Researcher: The target is the regulatory protein RecX from Pseudoalteromonas, or possibly one domain of it: MTEKEQAKLKNYVLWLLSRQEYSKAQIAKKLAARCEDNEFIEKLILWCEDYGFIDDIRYAESFVRRQINKGLGLMRIKNEAYQKGVSADLVQTIVEELEIDWYLQAQSAYNKKFTNTSSSLDFKEKAKRIRYMSYRGFNHEQIEFAMQTSPSNE

The starting design is a minibinder of 64 residues: MRTEEELIEELAEMFAFITGKSVEEMKKEIRDSGMTAEEFAQEFRAKHPVAKYALEYRLPEILQ

A model of the two together, with the target as the first chain:
Amino acid sequence: MTEKEQAKLKNYVLWLLSRQEYSKAQIAKKLAARCEDNEFIEKLILWCEDYGFIDDIRYAESFVRRQINKGLGLMRIKNEAYQKGVSADLVQTIVEELEIDWYLQAQSAYNKKFTNTSSSLDFKEKAKRIRYMSYRGFNHEQIEFAMQTSPSNE
Amino acid sequence: MRTEEELIEELAEMFAFITGKSVEEMKKEIRDSGMTAEEFAQEFRAKHPVAKYALEYRLPEILQ
């Protein structure tokens, strides 16, 4: 690669990172689409990491917090993180450090979605609610807790 | 805990990479600005958004 081509690729990555944060994997993929010089790409990424423009732990912490604020369960968060280049192990470490109570998370998500004042639910409505909560990434015990302790089951 | 000179060195390396100037040119700009290194960094990140999270994460005591 010429010095001009290197400067152009450097300016491209700086432009990307000025607009939002990215994971290392996301940046590597974007650079590989523009350049075949893998040695320079690796060097450029190392520089971005050294200066703190790329930081997978920072990216993952921000991503996980956003998904928790959306009311998602752990399985859904791990699946979406994988698509962003964030490992399930890193997600697990982050949620443990945040001391997330998945039973309260499920309860909150359930109450936000379902406001039925009925004293009991028929089989079809129960099944619908279980499918919704499963889709959001909660497990059976978390869903059962949320449905049993929520005001909508008065 | 970083001294003012250690902070200038660290910031100049990052800023040189972003601007394409030499580290010594950036050190001179910071020293000649009449600002503290923190004040210079705050103005720098307003002009260079790529530095935003790097400065917040690396220098939380100074830039928070």

Where does it sit on the target?

Modeller: The structures and binding effects here all come from computation, and none is measured. The binder sits against a patch built around the target's Tyr51 and Phe53. From binder helix 1, Met14 and Phe17 touch both rings, and Ile18 touches Phe53. Phe17 also meets the target's Lys10, Leu14 and Trp47, and its backbone hydrogen-bonds to that lysine.

From binder helix 4, Pro49 rests on target Ser18, Val50 on target Leu17, Ser18 and Phe53, Tyr53 on target Glu21 and Arg58, and Ala54 on target Gly52 and Phe53. The binder has its own Arg58, which hydrogen-bonds to the backbone of target Asp50. Each step makes swaps in the binder and is compared with the baseline, the best design so far.

Researcher: What happens with tryptophan in place of Glu13 and leucine in place of Ala54?

Modeller: Predicted affinity decreases sharply. Glu13 only grazes target Tyr51, while Ala54 lies against target Gly52 and Phe53. The variant has no reliable pose, so its contacts are unknown, and neither swap can be singled out.

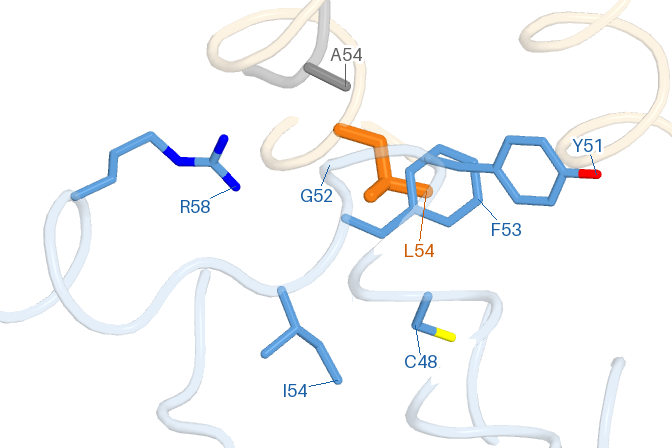
Leucine (orange) in place of Ala54 (gray), overlaid on the earlier pose, with target residues including Tyr51, Gly52 and Phe53 in blue. The close-ups each come from a single predicted structure, whose polar contacts are dashed; the discussion ignores those that don't recur across predictions.

Researcher: What about tyrosine in place of Pro49, with glutamine in place of Tyr53?

Modeller: The predicted effect is strongly negative. In the baseline, these positions cover target Ser18, Glu21 and Arg58, but the variant cannot be placed with confidence. Losing the ring at 53 or adding bulk at 49 could each be responsible.

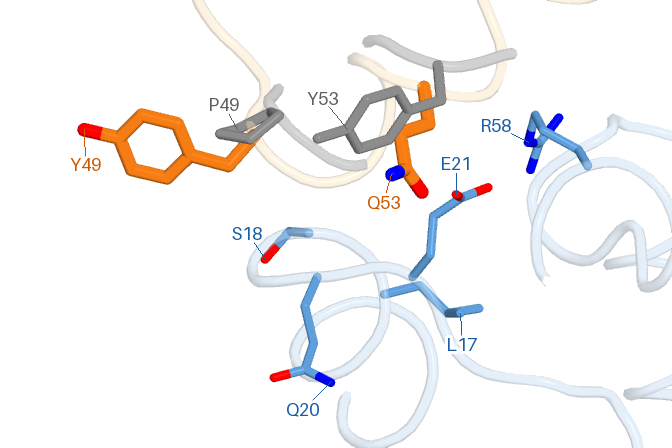
Tyrosine in place of Pro49 and glutamine in place of Tyr53, with target Ser18, Glu21 and Arg58.

Researcher: And tyrosine in place of Glu13, alone?

Modeller: Predicted binding is greatly reduced, and no dependable pose emerges. Glu13's faint contact with target Tyr51 doesn't explain so large a loss. The result does suggest that an aromatic residue here could have contributed to the loss in the first step.

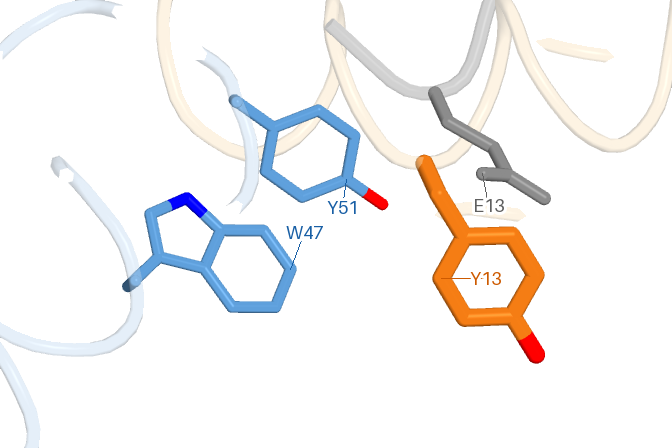
Tyrosine in place of Glu13, beside target Trp47 and Tyr51.

Researcher: How does tyrosine in place of Ala54 fare?

Modeller: Predicted affinity increases greatly, and this becomes the baseline. Where alanine touches target Gly52 and Phe53, tyrosine lies against target Tyr51. Its neighbours gain contacts too: binder Tyr53 reaches target Phe53, and binder Arg58 reaches target Gly52. Pairing aromatic side chains probably buries more surface and may settle helix 4 against the patch.

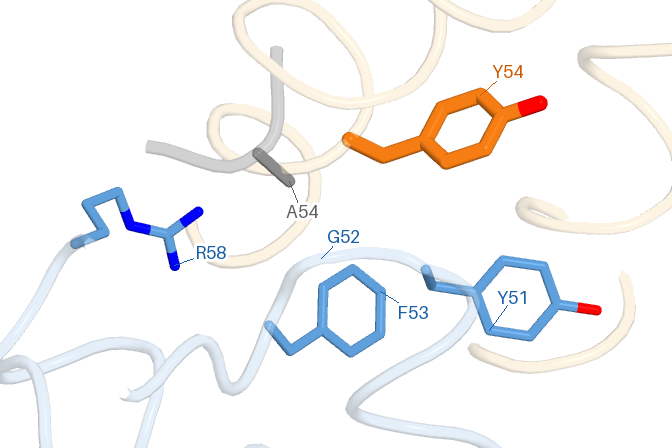
Tyrosine in place of Ala54, with target Tyr51, Gly52 and Phe53.

Researcher: What comes of phenylalanine in place of Val50 and methionine in place of the binder's Arg58?

Modeller: The modelled interface deteriorates badly, leaving no trustworthy pose. Val50 nestles among target Leu17, Ser18 and Phe53, where a ring may not fit. Binder Arg58 lies along target Tyr51 and Gly52 and donates a hydrogen bond to the Asp50 backbone, which methionine's side chain cannot do. Either swap could account for the loss.

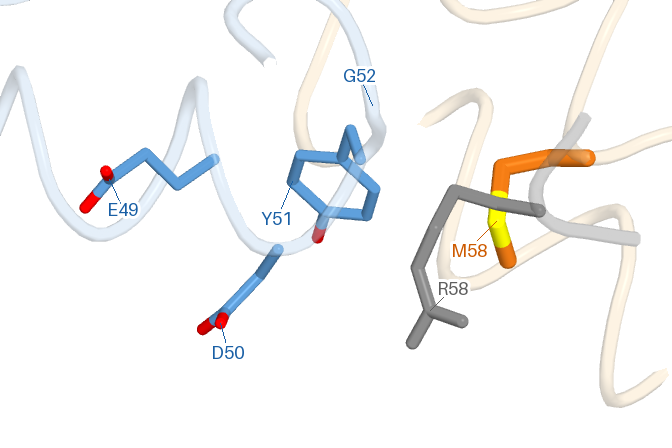
Methionine in place of binder Arg58, overlaid on the earlier pose, with target Asp50, Tyr51 and Gly52.

Researcher: What does isoleucine in place of Met14 do?

Modeller: Predicted affinity decreases steeply. Isoleucine still touches target Tyr51 and Phe53, but binder Arg58 loses its packing against target Tyr51 and Gly52. Isoleucine branches close to the backbone and is less flexible than methionine, so it may shift how the binder sits.

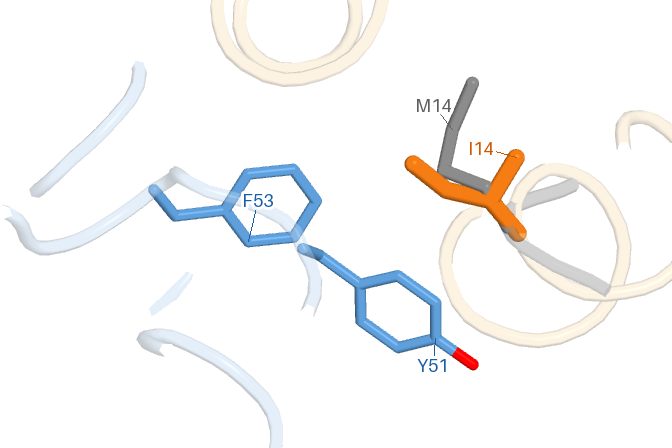
Isoleucine in place of Met14, with target Tyr51 and Phe53.

Researcher: And phenylalanine in place of Met14, together with threonine in place of Pro49?

Modeller: The predicted effect is large and negative, and the pose becomes uncertain. Pro49 only brushes target Ser18 in this baseline, whereas Met14 lies against target Tyr51 and Phe53. A rigid ring may fit there poorly, but replacing proline could also alter helix 4.

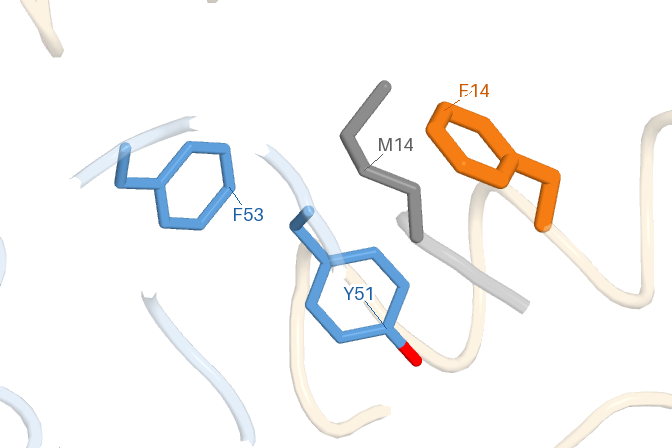
Phenylalanine in place of Met14, overlaid on the earlier pose, with target Tyr51 and Phe53.

Researcher: What about lysine in place of Met35 and lysine in place of the binder's Arg58?

Modeller: Predicted binding is improved, and both swaps join Tyr54 in the baseline. Position 35 is in a loop and has no lasting target contact with either side chain. Lys58 keeps the positive charge and the packing against target Tyr51 and Gly52, but lacks the hydrogen bond to target Asp50. That bond therefore seems dispensable. The contacts don't explain the gain, and neither swap can take sole credit.

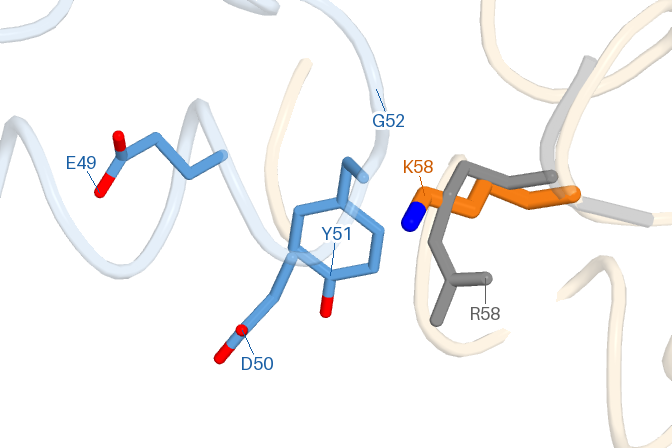
Lysine in place of binder Arg58, with target Asp50, Tyr51 and Gly52.

Researcher: On that baseline, what happens with isoleucine in place of Met14 and arginine in place of Tyr53?

Modeller: The modelled interface deteriorates severely. Arg53 forms a salt bridge with target Glu21 and a hydrogen bond to the backbone of target Leu17, but gives up tyrosine's contacts with target Phe53 and Arg58. Ile14 keeps methionine's partners, while binder Lys58 comes away from target Tyr51 and Gly52, echoing the earlier isoleucine step. The new polar contacts apparently cannot offset the losses.

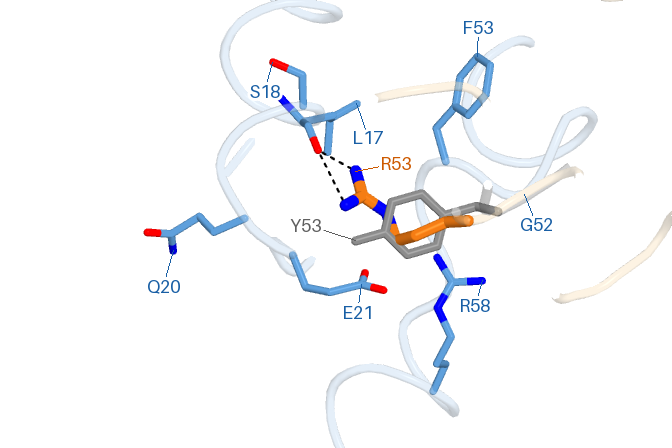
Arginine in place of Tyr53, with target Leu17, Glu21, Phe53 and Arg58.

Researcher: How about tryptophan in place of Gly20?

Modeller: Predicted binding is much reduced. Gly20 sits in a loop that just skims target Lys10, and the variant has no convincing placement. The loop may need glycine's backbone freedom, or it may lack room for a large ring.

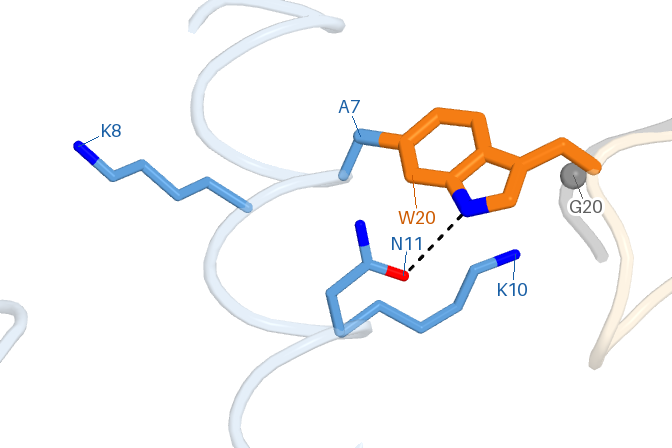
Tryptophan in place of Gly20, with target Ala7, Lys10 and Asn11.

Researcher: And tryptophan in place of Gly20 along with methionine in place of Pro60?

Modeller: Predicted affinity again decreases sharply, with the pose unresolved. Pro60, in helix 4, makes no consistent contact with the target. The tryptophan alone is enough for a large loss, so this step shows only that methionine doesn't rescue it.

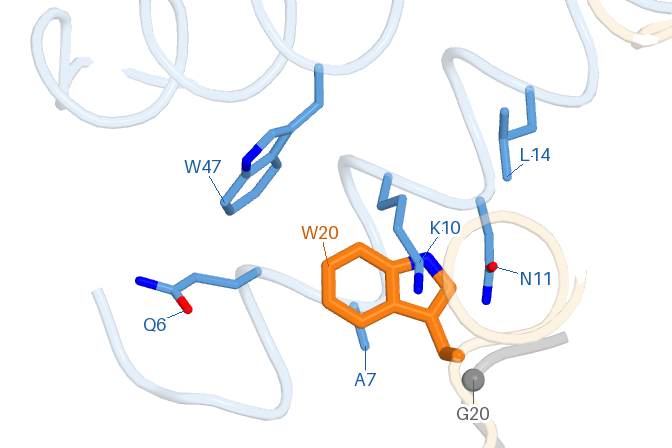
Tryptophan in place of Gly20, overlaid on the earlier pose, with target Lys10, Asn11 and Leu14.

Researcher: What does glutamine in place of Tyr57 do?

Modeller: The predicted effect is strongly negative. In the baseline, Tyr57 on helix 4 rests against the target's Arg58, whereas the variant has no reliable pose. An aromatic face suits arginine's flat, charged end, and glutamine probably cannot offer the same support.

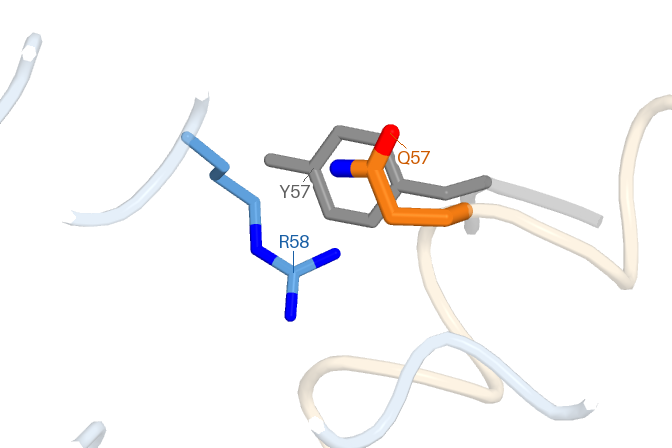
Glutamine in place of Tyr57, overlaid on the earlier pose, with target Arg58.

Researcher: What about arginine in place of Tyr53 by itself?

Modeller: Predicted binding is greatly reduced. Tyrosine spans target Glu21, Phe53 and Arg58, whereas arginine here meets only target Gln20, with no salt bridge. Binder Met14 also loses target Phe53, and binder Lys58 loses target Gly52. So this swap is costly even without Ile14, perhaps because the ring helps hold both helices in position.

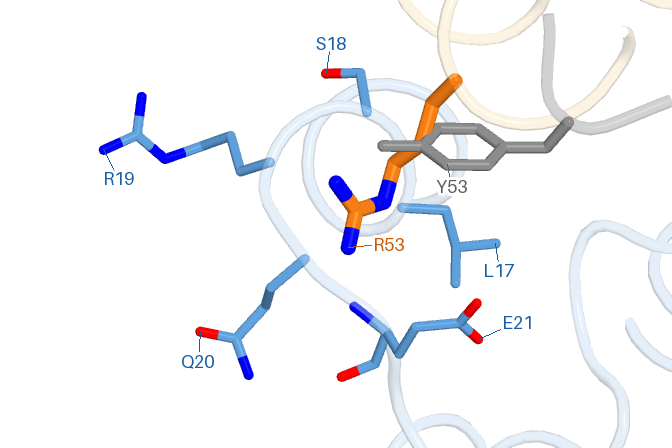
Arginine in place of Tyr53, with the old binder overlaid on the new pose, beside target Leu17, Gln20 and Glu21.

Researcher: And aspartate in place of Leu55?

Modeller: The modelled interface deteriorates badly, and the binder can't be positioned with confidence. Leu55 has no persistent target contact, so the contacts offer no explanation. It may support the binder's own fold, which a charged residue with low helix propensity could disturb.

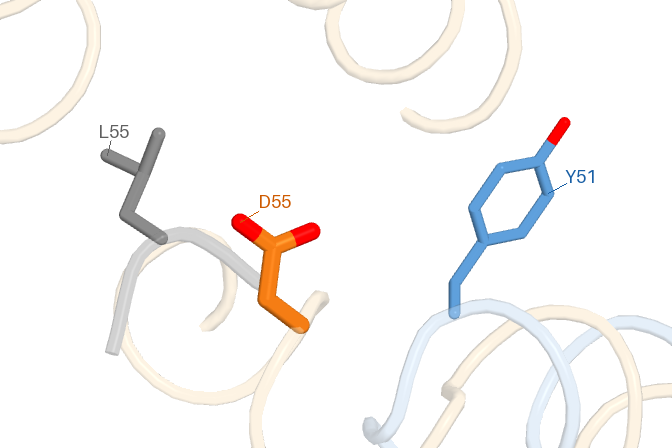
Aspartate in place of Leu55, overlaid on the earlier pose, with target Tyr51.

Researcher: What comes of isoleucine in place of Met14 with glutamine in place of Tyr57?

Modeller: Predicted affinity decreases greatly, and no dependable pose remains. The original residues cover target Tyr51, Phe53 and Arg58. Each swap is unfavorable alone, and there is no sign that one compensates for the other.

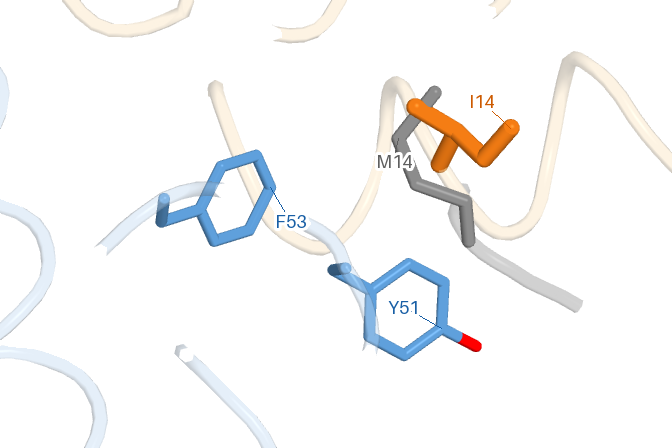
Isoleucine in place of Met14, beside target Tyr51 and Phe53.

Researcher: How does leucine in place of Met14 fare?

Modeller: Predicted binding is sharply reduced, with a pose too uncertain to read contacts from. Leucine, like isoleucine, is hydrophobic and close to methionine in size, so those properties seem insufficient. Methionine's flexible, unbranched chain may be what fits against target Tyr51 and Phe53.

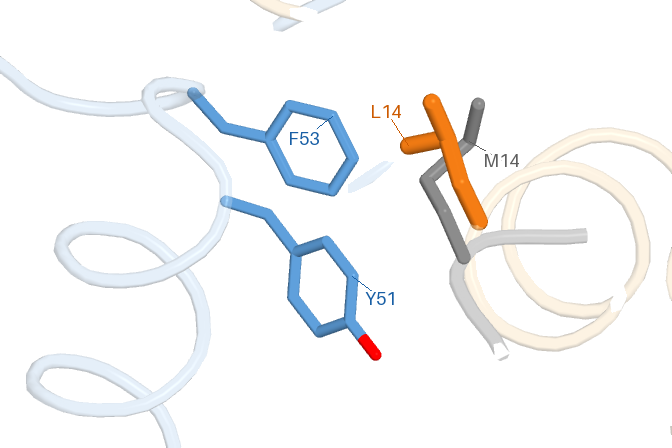
Leucine in place of Met14, with target Tyr51 and Phe53.

Researcher: Which design comes out best overall?

Modeller: The one with lysine in place of Met35, tyrosine in place of Ala54 and lysine in place of binder Arg58. Its predicted binding is greatly improved over the start, and its interface is modelled with confidence. Its sequence is: MRTEEELIEELAEMFAFITGKSVEEMKKEIRDSGKTAEEFAQEFRAKHPVAKYYLEYKLPEILQ

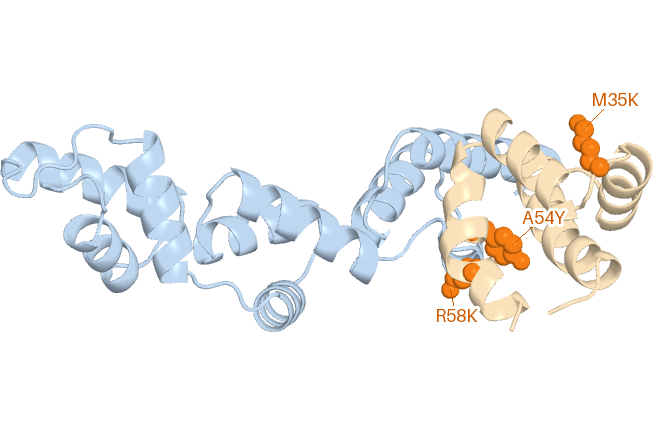
The whole final complex, with the target pale blue, the binder pale orange and the side chains that differ from the start as orange spheres.

Researcher: So what does this target want from a binder?

Modeller: The predictions favor hydrophobic and aromatic cover over the target's Tyr51 and Phe53. On binder helix 1, that means flexible methionine at 14, alongside Phe17 and Ile18, which make contacts but are not varied here. On helix 4, they favor tyrosine at 54 against target Tyr51, the only gain traceable to a single swap. They also favor tyrosine at 53 across target Glu21, Phe53 and Arg58, and at 57 against that same arginine. A compact valine at binder position 50 and a long, positive side chain at 58 complete the interface, though the evidence for both comes from paired swaps.

The predictions argue against branched replacements for binder Met14, and against trading Tyr53 or Tyr57 for nonaromatic polar residues, even when a salt bridge appears. They also disfavor an aromatic at binder position 13, tryptophan at 20 and aspartate at 55, so a residue with little or no target contact is not necessarily free to change.